The target was Bud32, a component of the tRNA A-37 threonylcarbamoyl transferase, from Verrucomicrobiota (possibly a single domain of the protein): MRDVKDTLRSLVRIGYDGRVWKTFRGPKADERFANEVRILRHLEERGCPFVPRLLESEPDQLRIVTSNCGQRVEHLSEDRAKQIFAELEAYGVRHDDAEVRNITYRASDGRFCVIDFEFATLLDGPST

The starting binder was a 121-residue nanobody: QVQLVESGGGLVQAGGSLRLSCAASGFTSSIKATYWYRQAPGKEREWVAAIISINGSTRYADSVKGRFTISRDNAKNTVYLQMNSLKPEDTAVYYCNVIAKDSSGRAQSYWGQGTQVTVSA

Modelled complex:
């Protein structure tokens, strides 16, 4: 198990099989865990091909296991990043933390992917 | 104003077919995606089918794959759900859901009022 991120808000590790383990901790960890689970399930239901698949969810430990979407990109044009987040919106999700640091490159199929949905908004709420 | 008008629901015997329509009007920006959802009494609303406008891809819930087909007529700004081989468990109110940008450029979700589909044994 290799650490990728170890902060007050989360611990992210990569297993030897390439799976990503994310533990939510710190302020509002249970809300952030629940939101990411909800968003990932929604995106999988809609067939979004450029986000992590949710493989396991462990609420007692505020931990998820996901598929690997590759490493974060260092350089991406602002226009390309905006296009990627706009594609996500067609799947009913506004990222709400739409930064290049949340874009990865998945070498297995050559796709840019979006990660990190703890602050994302689901676009299925009522209009009033 | 933005309007979504669903039609084509009704009463049909098991094994029969219906075609639902979702006619969209008043959108000032391109529609990004159109979804069909359904809700049976006492159950949560569930996703049924999707058509993503930017790439034309279609997706279906497992419970309807091979029986339902979603399609789009851009000239009429209308999305259809062709429902074949209907079963009593398909009985529900069917809702059209559209993703499009509002006047400020933010992506929003818009819902129709729903159309009732009843499948009798």
């Amino acid at each position: 198990m290799r650490d990728v991120k170890d902060t007050l808000r989360s611990l992210v590790r990569i297993g030897y099989d390439g799976r990503v383990w994310k533990t939510f901790r710190g302020p509002k960890a249970d809300e952030r865990f629940a939101n990411e689970v909800r968003i990932l399930r929604h995106l999988e239901e809609r067939g979004c091909p450029f986000v992590p698949r949710l493989l396991e969810s462990e609420p007692d430990q505020l931990r998820i296991v996901t598929s690997n979407c590759g490493q974060r990109v260092e350089h991406l044009s602002e226009d390309r990043a905006k296009q990627i987040f706009a594609e996500l919106e067609a799947y009913g999700v506004r990222h709400d933390d739409a930064e290049v640091r949340n874009i990865t490159y998945r070498a297995s199929d050559g796709r840019f992917c979006v990660i990190d949905f703890e602050f994302a908004t689901l676009l299925d709420g009522p209009s009033t | 104003q933005v309007q979504l008008v669903e039609s084509g629901g009704g009463l049909v015997q098991a094994g029969g077919s219906l075609r639902l329509s979702c006619a969209a009007s008043g959108f000032t920006s391109s529609i990004k995606a159109t979804y069909w959802y359904r809700q049976a009494p006492g159950k949560e609303r569930e996703w049924v089918a999707a058509i993503i406008s930017i790439n034309g891809s279609t997706r279906y819930a497992d419970s309807v794959k091979g029986r339902f087909t979603i399609s789009r007529d851009n000239a009429k700004n209308t999305v259809y759900l062709q429902m074949n081989s209907l079963k009593p468990e398909d009985t529900a109110v069917y809702y059209c859901n559209v993703i499009a940008k509002d006047s400020s450029g933010r992506a929003q979700s818009y819902w129709g009022q729903g159309t009732q589909v009843t499948v009798s044994a």

The site comprised helical target residues E45, R46, A86, E87 and E89 to Y91, with loop residues G47, F50, G92, R94, D96 and L123 to T128. Numbering is sequential along each chain and follows no antibody scheme. All structures and binding effects described here were computed, not measured. Each variant was made in the nanobody and compared with the parent, the best design up to that point.

K101H, in CDR3, left predicted binding about the same. The lysine had no consistent contact with the target, whereas the histidine hydrogen-bonded to target E89. The new bond brought no evident benefit, and the lysine stayed.

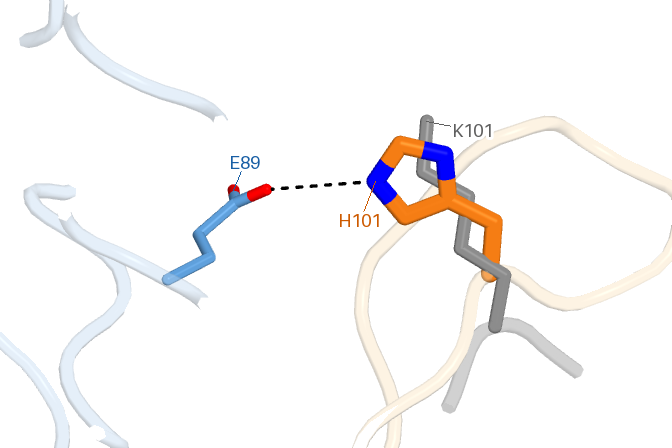
K101H beside target E89, with the old side chain in gray, the new one in orange and target residues in blue. Dashes in these pictures mark polar contacts in a single prediction; the text goes by what most predictions agree on, which may be fewer bonds.

S109W, also in CDR3, was predicted to weaken binding greatly. The serine had rested against target L123 and hydrogen-bonded to its backbone; with tryptophan, the complex could not be modelled with confidence. A bulky indole may not have fitted so close to the target loop.

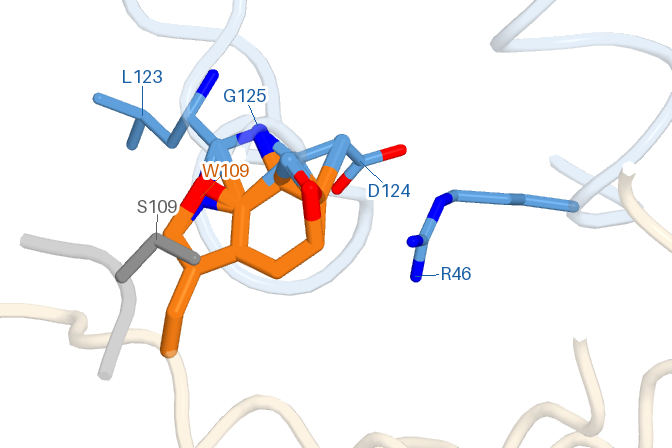
S109W with target R46, L123, D124 and G125.

I54V, in CDR2, made little difference to the prediction. The isoleucine only grazed target E87 and the shorter valine made no lasting contact, so there was probably little to lose.

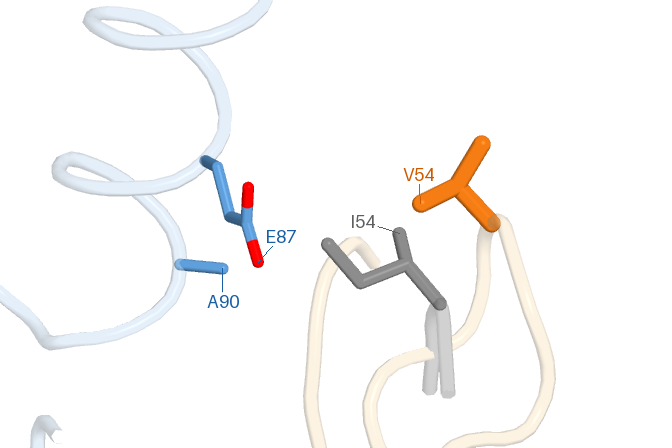
I54V with target E87 and A90.

A107R, in CDR3, came out far behind in the prediction. The alanine had packed against target E89 while its backbone hydrogen-bonded to target R94, but the arginine variant had no reliable placement. Although arginine could in principle pair with E89, its size may have disturbed this close approach.

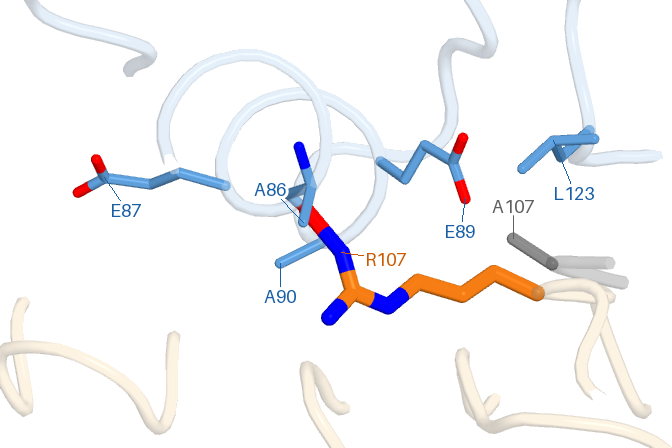
A107R with target A86, E87, E89, A90 and L123.

Y35Q, in CDR1, was predicted to strengthen binding. The tyrosine had leaned on target R46 and hydrogen-bonded to the backbone of target A90. Glutamine instead hydrogen-bonded to R46, and binder K32 gained packing against target E89. A slimmer, flexible side chain may have let the surfaces settle together better. This variant became the parent.

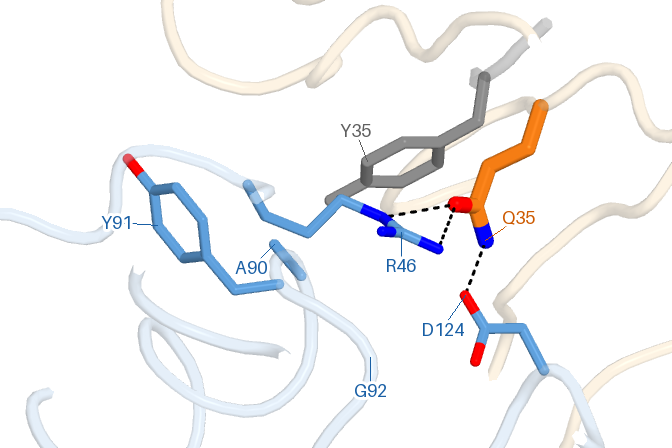
Y35Q with target R46, A90, Y91, G92 and D124.

With S109N, predicted binding was stronger. The serine's hydrogen bond to the backbone of target L123 disappeared, but asparagine packed against both L123 and D124, while binder I52 lost contact with target A90. A modest increase in size apparently covered more of the loop without the bulk of tryptophan. The mutation was kept.

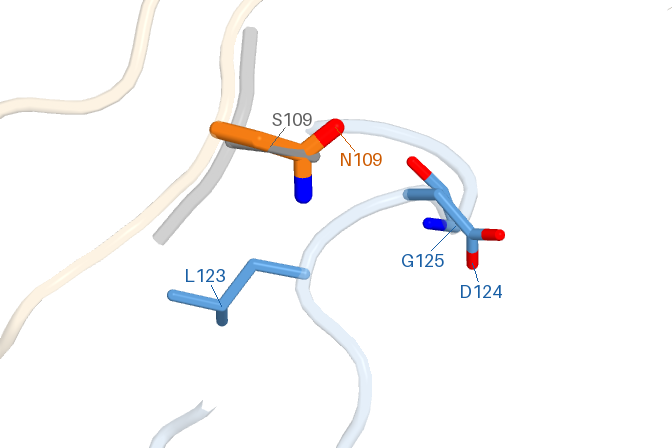
S109N with target L123, D124 and G125.

K32L and Q35R, introduced together in CDR1, came out ahead in the prediction. Leucine kept the lysine's packing on target A90 but gave up its hydrogen bond to the A86 backbone and its packing and salt bridge with E89. At binder position 35, the hydrogen bond moved from target R46 to the backbone of target L123.

The surrounding contacts also rearranged. Binder A33 and I99 gained packing on target A90 and E89, respectively, and binder R59 gained a hydrogen bond to target Y91. Binder Y37, W47 and R59 lost their respective contacts with target R46, E45 and G47. Both mutations were carried forward, though neither could be credited alone.

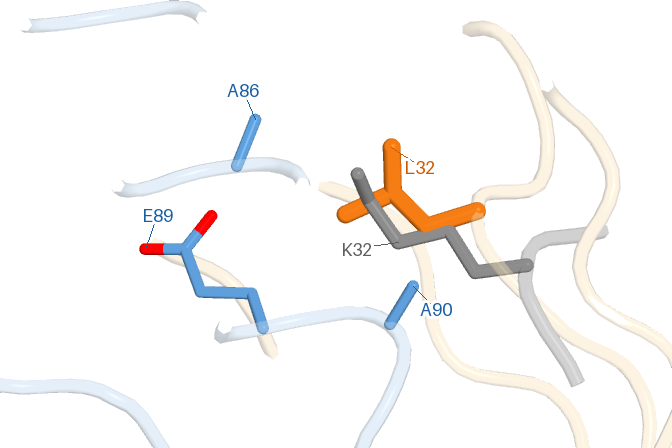
K32L, one of the paired mutations, with target A86, E89 and A90.

I54Y was expected to help. Where the parent's isoleucine made no consistent contact, tyrosine packed against target E87, A90 and Y91. Its broad ring probably reached a helical surface that isoleucine and valine were too short to cover. It was incorporated into the parent.

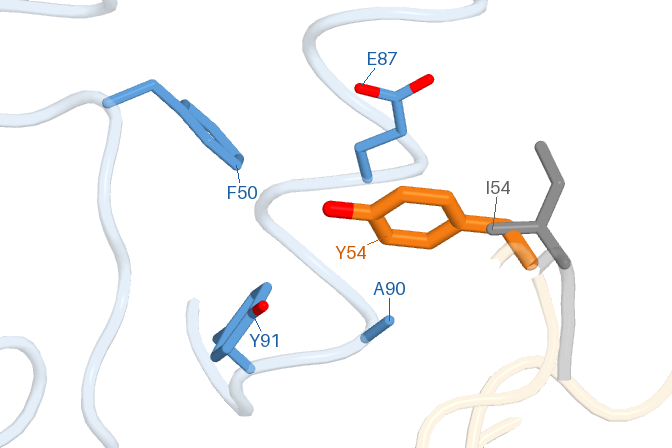
I54Y with target F50, E87, A90 and Y91.

When Y54H was combined with N109D, predicted binding was much weaker. Histidine only brushed target E87, losing the tyrosine's packing on A90 and Y91. Aspartate still touched target L123 but no longer packed on D124, and it hydrogen-bonded to the D124 backbone in place of the G125 backbone that asparagine reached in this parent. The nanobody shifted, and binder W111 also lost its bond to the G125 backbone. The smaller ring, the negative charge near target D124, or both may have been responsible.

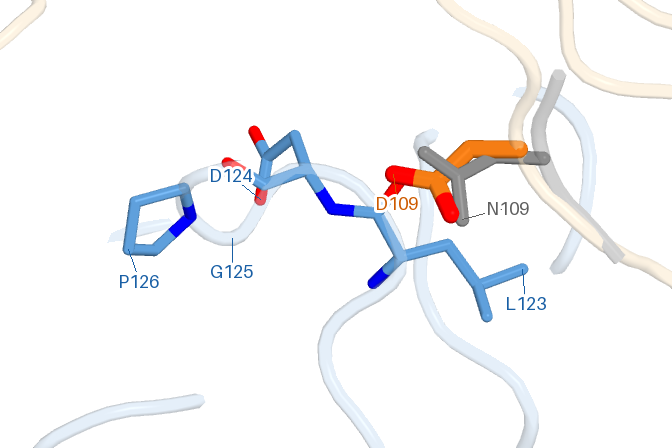
N109D, one of the paired mutations, with target L123, D124, G125 and P126.

A107H was predicted to weaken binding sharply. Histidine preserved the alanine's contacts with target E89 and R94 and added a hydrogen bond to E89, while binder R59 gained packing on target Y91. However, binder K101 lost the salt bridge it had by then formed with E89, and binder Y54 came away from target A90 and Y91. As with arginine, a larger residue here seemed to disrupt the wider fit.

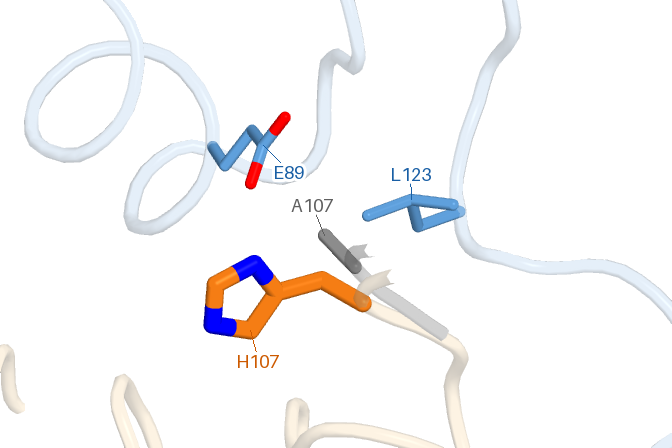
A107H with target E89 and L123.

R35K fell far behind the parent in the prediction. Lysine exchanged the arginine's hydrogen bond to the backbone of target L123 for a salt bridge with target D124. Binder Y37 gained a hydrogen bond to D124 and binder N109 one to the L123 backbone, but N109 and binder W111 both stopped packing on D124, and W111 lost its bond to the target G125 backbone. Positive charge alone was evidently insufficient; arginine's longer reach and flat guanidinium group may have held the loop more favorably.

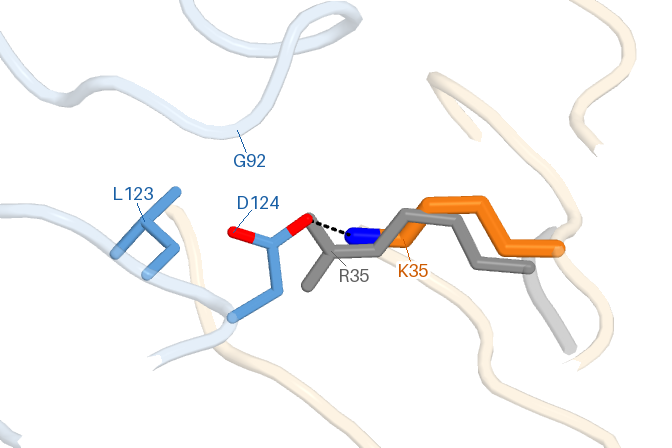
R35K with target G92, L123 and D124.

I99T, in CDR3, was expected to hurt considerably. The parent's isoleucine packed against target L123, and the threonine variant yielded no dependable arrangement of the complex. A smaller, more polar side chain plausibly removed hydrophobic support from that leucine.

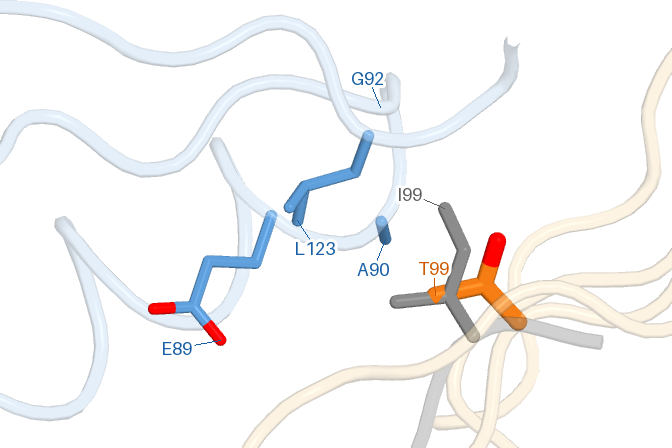
I99T with target E89, A90, G92 and L123.

Predicted binding was essentially unchanged by R59L, in CDR2. Arginine had packed on target R46 and hydrogen-bonded to Y91 and to the backbones of R46 and G47, whereas leucine simply packed on R46 and Y91. Nonpolar contact may have compensated for the lost bonds. The parent kept its arginine.

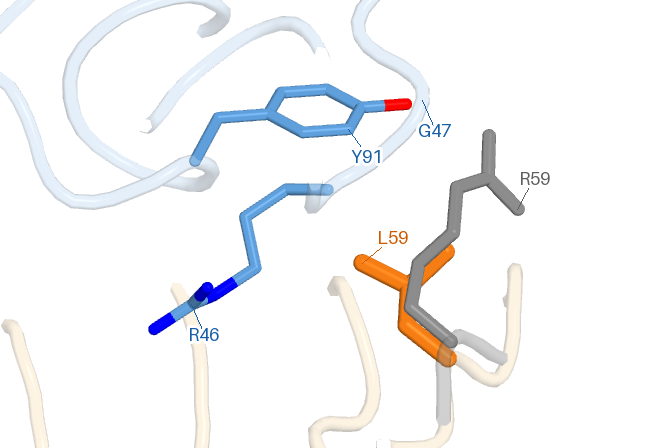
R59L with target R46, G47 and Y91.

S57K, also in CDR2, came out roughly level in the prediction and was not adopted. The serine had scarcely reached target Y91, and lysine found no stable partner, suggesting a peripheral position. Binder N55 gained a hydrogen bond to Y91 as binder R59 lost its own, and binder I52 lost its packing on target A90.

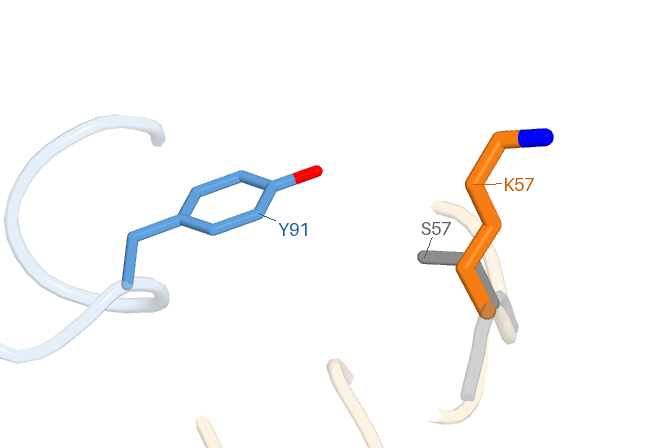
S57K with target Y91.

I52E, in the same loop, was predicted to weaken binding. Isoleucine had packed on target A90 and Y91, but glutamate retained only A90. Binder L32 and Y54 both lost contact with A90, and Y54 also left target E87. A carboxylate probably suited this nonpolar patch, flanked by target glutamates, poorly.

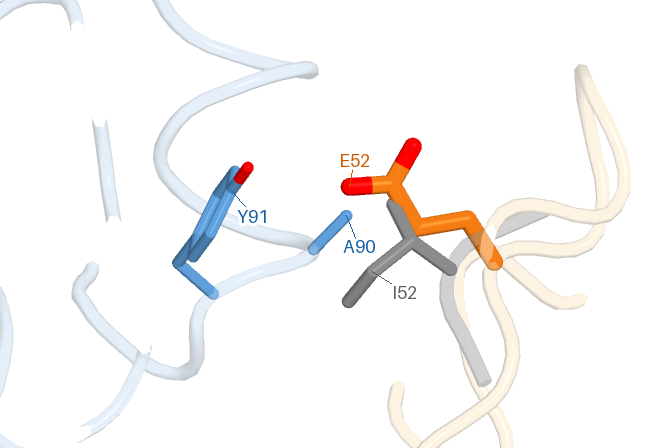
I52E with target A90 and Y91.

The best design overall was therefore the parent established by I54Y. It carried K32L, Y35R, I54Y and S109N, had a confidently modelled interface, and came out far ahead of the starting nanobody in the prediction.

Its sequence was: QVQLVESGGGLVQAGGSLRLSCAASGFTSSILATRWYRQAPGKEREWVAAIISYNGSTRYADSVKGRFTISRDNAKNTVYLQMNSLKPEDTAVYYCNVIAKDSSGRAQNYWGQGTQVTVSA

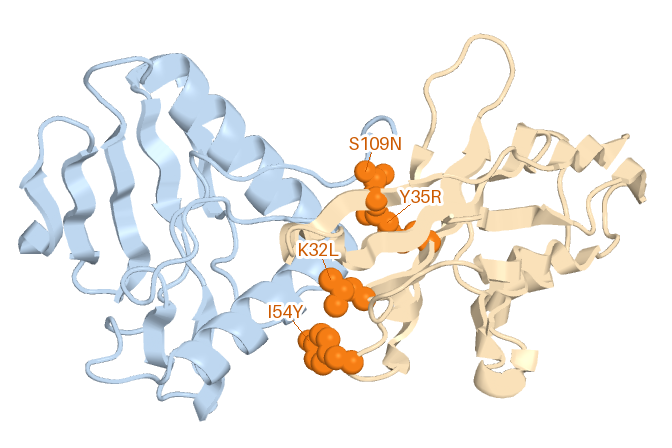
The final complex, with the target in pale blue, the binder in pale orange and side chains that differ from the start as orange spheres.

Taken together, the predictions favored nonpolar coverage of target A90 and Y91, with isoleucine at binder position 52 and a large aromatic ring at 54. Binder L32 and A33 also lay against A90, although their individual contributions were not isolated. Along the target loop from L123 to S127, the favored binder residues were arginine at 35 to reach the backbone, hydrophobic isoleucine at 99 and compact, neutral asparagine at 109, with framework W111 alongside. Beside target E89 and R94, the predictions favored a small residue at binder position 107, while positions 57, 59 and 101 tolerated the substitutions tried.

The predictions argued against enlarging binder position 107, placing tryptophan at 109, introducing threonine at 99 or an acid at 52, replacing R35 with lysine, and combining Y54H with N109D. A new hydrogen bond or salt bridge did not improve predicted binding in itself, and the variants that added one while losing packing on A90 and Y91 or on D124 did not advance.